Mutating a minibinder against a bacterial chemotaxis transducer

The target is a bacterial methyl-accepting chemotaxis sensory transducer, or possibly one domain of it: MGLFDSFKKNSSAAPAATTANNPDTQELDFMSAIEAHVRWKVRLENYIDGNNAEKLDPDIVCQDNQCILGKWIYGAGQKYKDNPLFEEIRVVHTDFHKGAAQIIRMSDAGEKTAAMDMVQRGDHYKNSQRIKSKLARLHIELKGGEE

The starting binder has 71 residues: NVNSGSMSSSEREIIRQAIISQIFILYAMMDRVMEIMEENGDDSEETQEILERLERIVERLFELLYEVDSQ

Predicted starting complex, target first:
Amino acid sequence: MGLFDSFKKNSSAAPAATTANNPDTQELDFMSAIEAHVRWKVRLENYIDGNNAEKLDPDIVCQDNQCILGKWIYGAGQKYKDNPLFEEIRVVHTDFHKGAAQIIRMSDAGEKTAAMDMVQRGDHYKNSQRIKSKLARLHIELKGGEE
Amino acid sequence: NVNSGSMSSSEREIIRQAIISQIFILYAMMDRVMEIMEENGDDSEETQEILERLERIVERLFELLYEVDSQ
């Protein structure tokens, strides 16, 4: 069936706006944050392959405080600053944005095979996995604490 | 279409939440696998394949989630 194809198609779209990321509630939608990072992999792959006209500015992409997760980390998420898992997420997220920017710079310089390797199996790939997996752990930890 | 379009909104939400819960559990398991790999210095192809297989299961769960949401 085409379930995998449906996921790939949706990964290149802008993240669906969550209807209720209300700053006053100070809650992160963990699934939306994970989905946004899944979509980054496809976005970088398409950029390297030249499959869309999207222009990515690595000087903007390297900034880890502009995306939804980054805004939460440096805003409302600060109430968790003493949680070791939160700090792990912050560090890996910073490195993820630096890696994404480097991939874009390599692609723009014509080093497309090396850029693709970083997306698919290098340190950037590992950081992408860690963001999603550690967000899931934090979600479970915080949900368990509500009991 | 998971169920020929006859699934109610409340039934869809129950299935949706079950899929989401499984995605979180699988990612949390992957994090523990990655921690063990780092602690043991294990970068073998066999261990990497375990992570890739888990991620493929997560991808199938996302595909099912989108199918449920397309109702």

The site is mostly helical. Target residues F30, M31, I34, A136 and I140 form a nonpolar patch, covered by F24 and Y27 of the binder's first helix. Beside it, the target's basic R130, K134 and R137 face binder D31, E35 and E38. From the second helix, E55 reaches target Y125 and Q129, while F62 and Y66 meet the target's own E35.

All structures and binding changes here are computed predictions, not measurements. Each candidate is built on and compared with the template, the best design so far.

The D31L+E55Y candidate is dropped, as it is predicted to bind far worse. Binder D31 normally forms salt bridges with target K134 and R137 and a hydrogen bond with S133, which leucine cannot do. Tyrosine replaces the glutamate that bonds to target Y125 and Q129. The candidate cannot be placed reliably on the target, so blaming lost polar contacts is an inference.

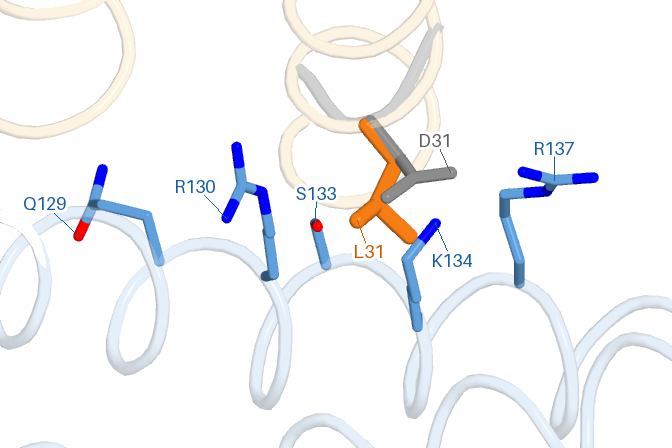
D31L is overlaid on the template's pose near target S133, K134 and R137, with the old side chain gray, the new one orange and target residues blue. Each close-up shows one of several predicted models, with close polar atoms joined by dashes; the text goes by what most predictions agree on, which may be fewer bonds.

I23L+F62K leaves the binder's modelled hold far looser than the template's. L23 still touches target M31, but K62 exchanges packing against target M31 and E35 for a salt bridge with E35. The binder shifts, and its Y27, D31 and Y66 each lose some packing. The new charge pair may be poor compensation for nonpolar contact, though either mutation could be responsible.

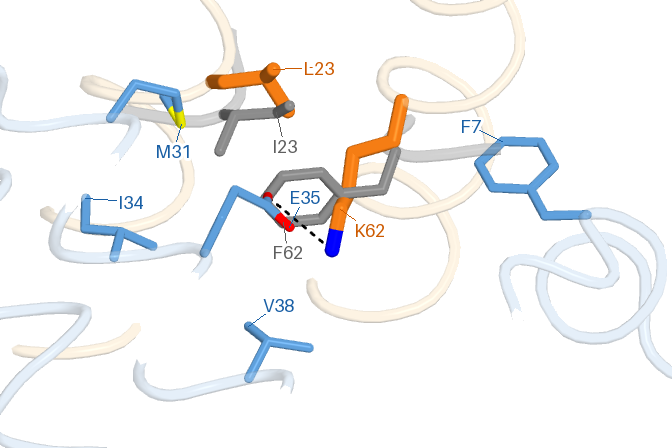
F62K and I23L are shown with target M31, I34 and E35.

The binder receives E59R+Y66F, and predicted binding is essentially unchanged, so the template stays. Position 59 has no lasting target contact with either side chain. F66 only grazes target S6, giving up tyrosine's packing on target F7 and N10 and its hydrogen bond to target E35. Those contacts appear dispensable.

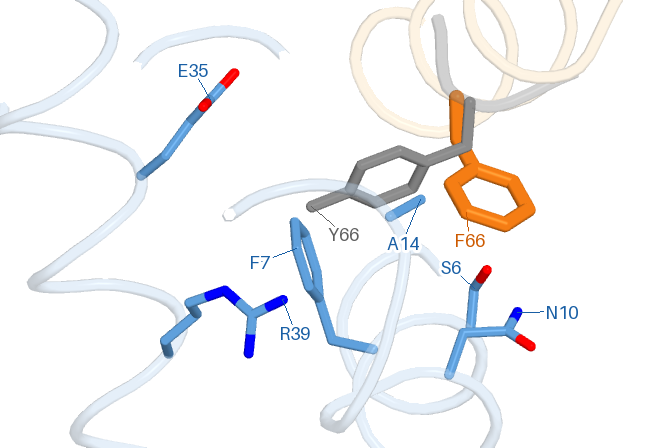
Y66F is shown with target S6, F7, N10 and E35.

The F62M+E67M candidate brings no predicted gain or loss and is set aside. M62 keeps contact with target M31 and trades target E35 for V38, while position 67 stays out of the interface. A long, flexible nonpolar side chain seems an adequate substitute for the ring at 62.

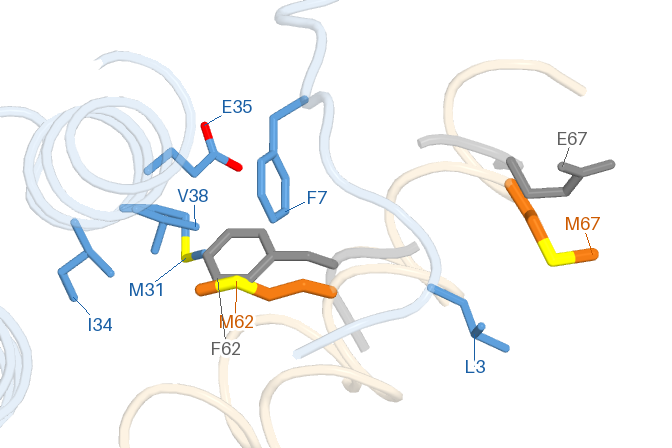
F62M and E67M are shown with target M31, E35 and V38.

A28H+F62V loosens the computed grip greatly, and no dependable pose emerges. In the template, the small A28 lies against target R137, where histidine may be too bulky. Valine at 62 may also lack the reach of phenylalanine or methionine. Both explanations are tentative.

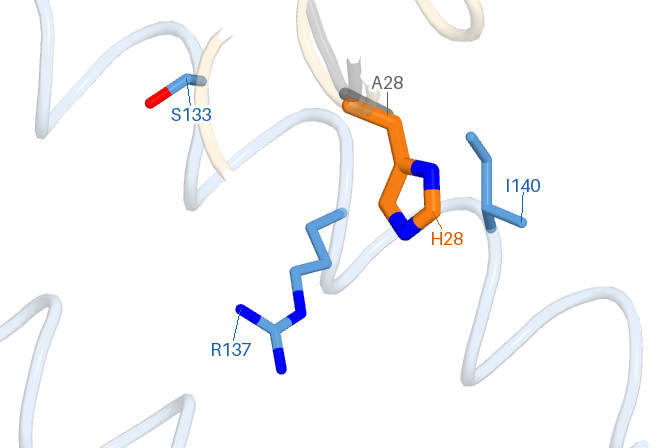
A28H is shown with target S133, R137 and I140.

The next change is I20K+R32Y, and predicted binding improves, making this the new template. K20 packs against target M31 as isoleucine does, plausibly through its hydrocarbon stem. R32 has no stable partner, whereas Y32 rests on target R137. Replacing a positive charge with a ring should suit this basic surface, but neither mutation is tested alone.

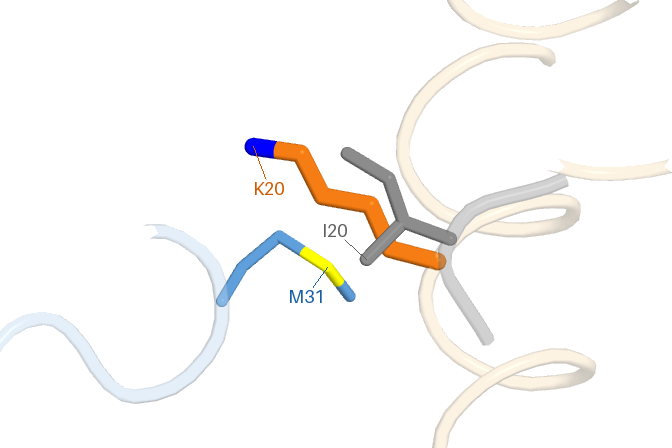
I20K is shown beside target M31.

The Y27E+D31T candidate is expected to bind much worse and is discarded. E27 gains a salt bridge to target K132 but loses tyrosine's packing on S133 and A136. Both new residues hydrogen-bond to target Q129, yet T31 cannot keep the salt bridges to target K134 and R137. The pose shifts, and binder Y32 leaves target R137. New polar bonds apparently do not repay these losses.

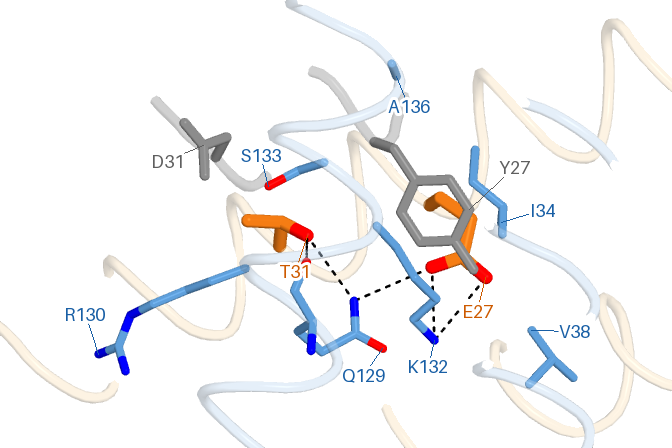
Y27E and D31T are shown with target Q129, K132 and S133.

R56M+Y66H leaves the predicted hold about as it was, and neither mutation is kept. Position 56 does not steadily engage the target before or after. H66 merely brushes target E35, losing the hydrogen bond to it and the packing on target F7, which again suggests that position 66 contributes little.

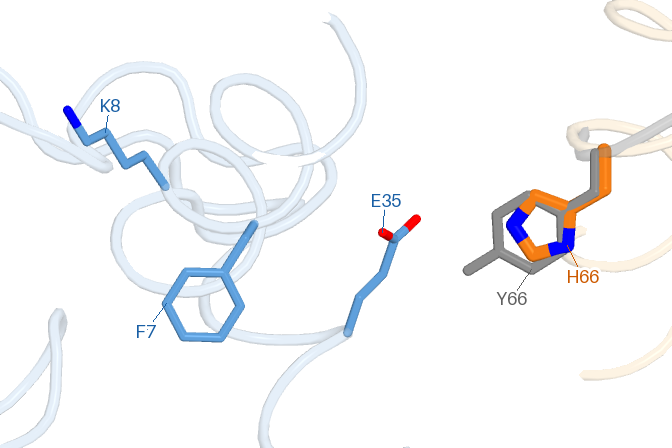
Y66H is shown with target F7, K8 and E35.

With F24G+Y27L, the outcome is a steep decline in modelled binding. F24 spreads over target F30, M31, I34, A136, H139 and I140, a surface that glycine hardly reaches. L27 retains tyrosine's packing partners. The missing phenyl ring is therefore the likelier cause, although leucine may also fit less well.

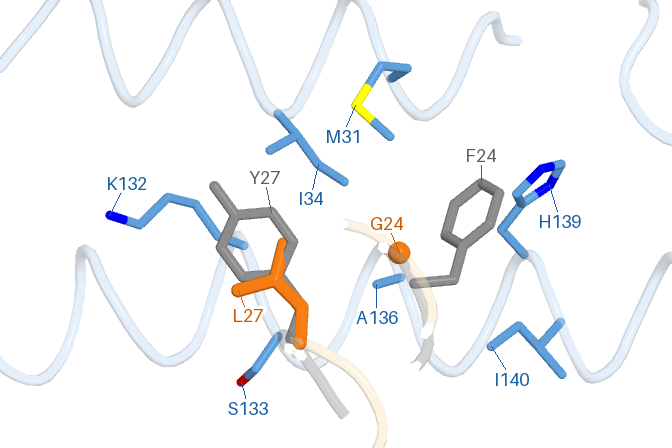
Y27L and F24G are shown with target M31, I34, A136 and I140.

The I23F+Y27W candidate is rejected, with far weaker predicted binding. F23 adds target I34 to its contact with M31, while W27 leaves I34 and picks up target Q129. Larger rings may disturb a close fit around I34, but this modest exchange of contacts does not explain so large a loss.

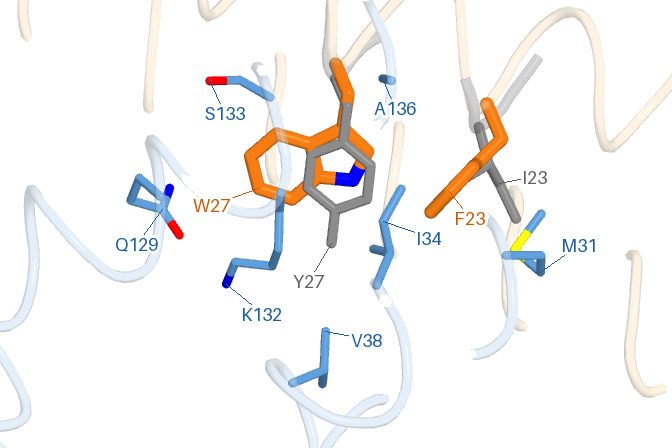
Y27W and I23F are shown with target M31, I34, Q129 and K132.

E35F+Y66F makes the expected hold looser than the template's. Binder E35 forms salt bridges with target K134 and R137, whereas F35 finds no consistent partner. F66 loses target F7 and E35 and just skims N10. Because Y66F is tolerated in an earlier pairing, the lost charge at binder position 35 is the more probable cause.

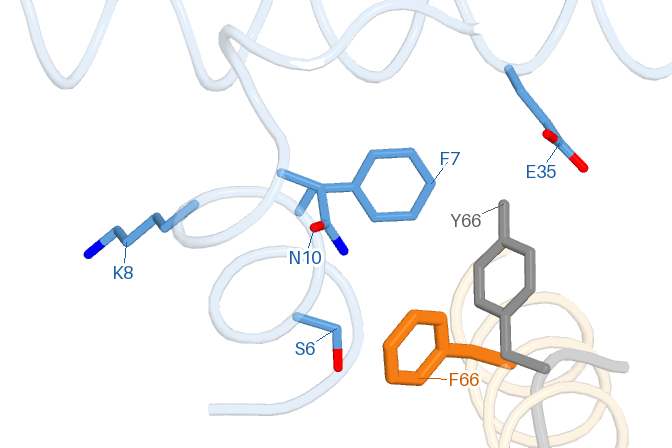
Y66F is shown with target F7, N10 and E35.

The binder is given Y27T+E55V, and computed binding falls sharply. It adopts a different pose, in which T27 hydrogen-bonds to target S133 and R137 in place of tyrosine's broad packing. V55 lies against target K132, without glutamate's hydrogen bond to Y125. The original side chains, one or both, probably help set the binder's orientation.

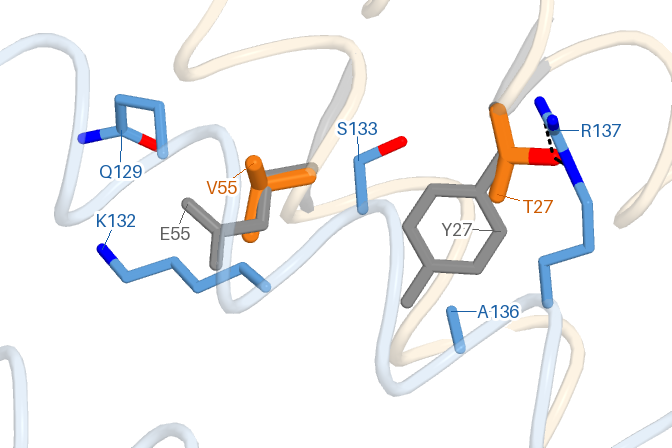
Y27T and E55V are shown near target K132, S133 and R137, with the old binder overlaid on the new pose.

The I25H+E63D candidate is predicted to bind about equally well, so the template is retained. H25 sits more fully on target I140 than isoleucine does, and D63 bonds to the backbone of target F4, where the template's E63 has no steady partner. Binder Y66 meanwhile loses target F7. Added contacts at the rim need not yield a net gain.

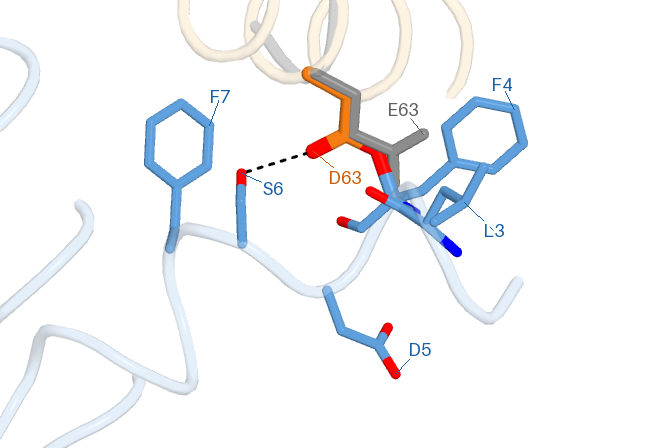
E63D is shown with target L3, F4 and F7.

M30Y+E35D tightens the predicted hold, and both mutations enter the template. M30 scarcely reaches target Q129, whereas Y30 packs against Q129 and S133. D35 keeps the salt bridges to target K134 and R137 and adds R130, as does binder D31. These gains seem to outweigh both aspartates lying near the acidic target E88 and binder M34 losing target Q129. The two mutations' shares cannot be separated.

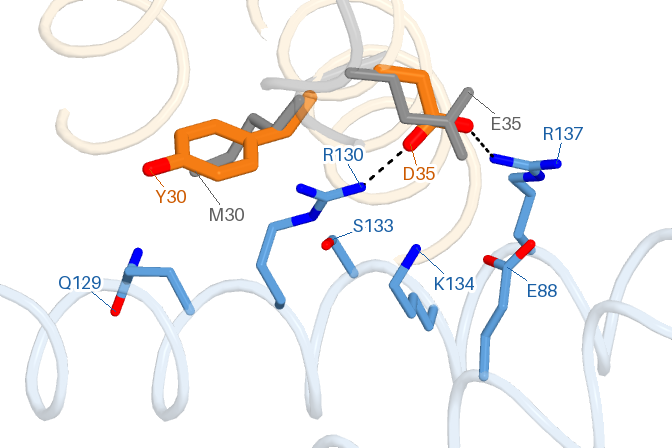
E35D and M30Y are shown with target E88, Q129, R130, S133, K134 and R137.

The Y27H+A28V candidate is modelled as a far poorer binder and is dropped. H27 keeps target K132, S133 and A136 but loses I34. V28 touches target A136 as well as R137, while binder F24 loses target I140 and binder Y30 loses target S133. A smaller ring beside a bulkier neighbour may unsettle the helix.

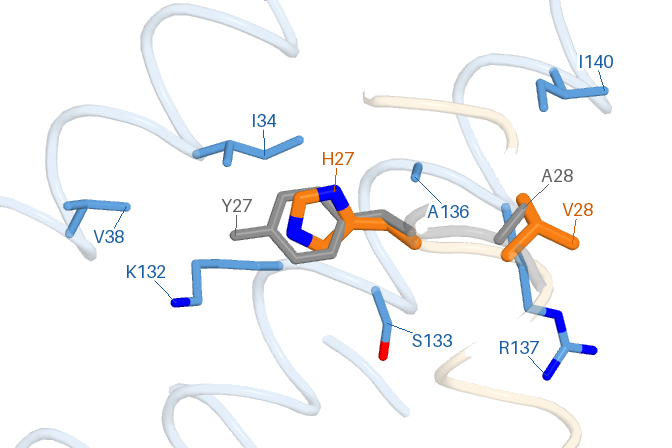
Y27H and A28V are shown with target I34, S133, A136 and R137.

Y27I+A28F leaves the computed grip far weaker than the template's. I27 loses target I34 and A136, while F28 extends beyond target R137 to A136 and I140. Binder F24 comes away from target F30 and I34, and a new salt bridge from binder E55 to target K41 does not rescue the candidate. Bulk at 28 may compete with F24, but its effect is entangled with the loss of Y27.

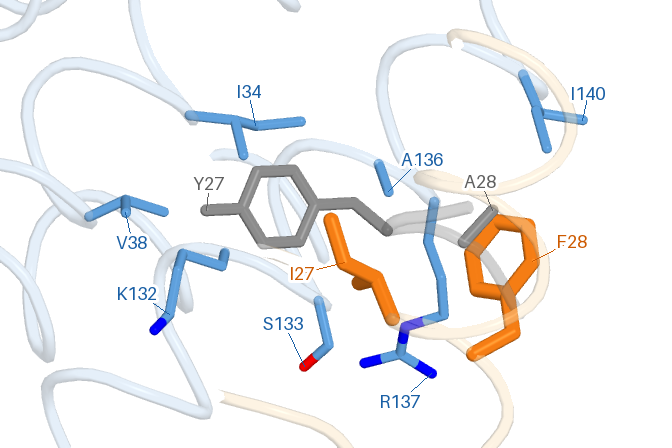
Y27I and A28F are shown with target I34, A136, R137 and I140.

The best design overall carries I20K+M30Y+R32Y+E35D, has a confidently modelled interface and is predicted to bind better than the start: NVNSGSMSSSEREIIRQAIKSQIFILYAMYDYVMDIMEENGDDSEETQEILERLERIVERLFELLYEVDSQ

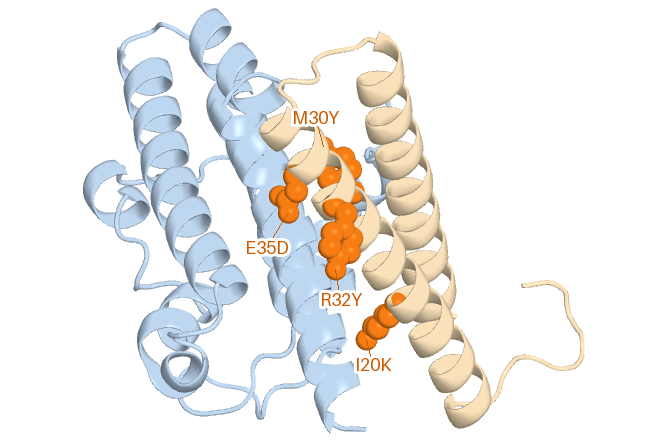
The whole final complex is shown with the target pale blue, the binder pale orange and the side chains that differ from the start as orange spheres.

For this target, the predictions favor a first helix with an aromatic core beside an acidic stretch. Binder F24 covers the nonpolar patch, Y27 spans target I34, K132, S133 and A136, and A28 stays small. Every candidate that alters this core fares far worse, though always as part of a double mutation. Binder D31, D35 and E38 complement the target's R130, K134 and R137, with tyrosines at 30 and 32 adding packing alongside. On the second helix, position 62 appears to suit a large nonpolar residue, and E55 is best left in place, while 66 tolerates change. The predictions argue against resizing the core residues, removing the acids that face the basic patch, or trading established packing for an isolated salt bridge.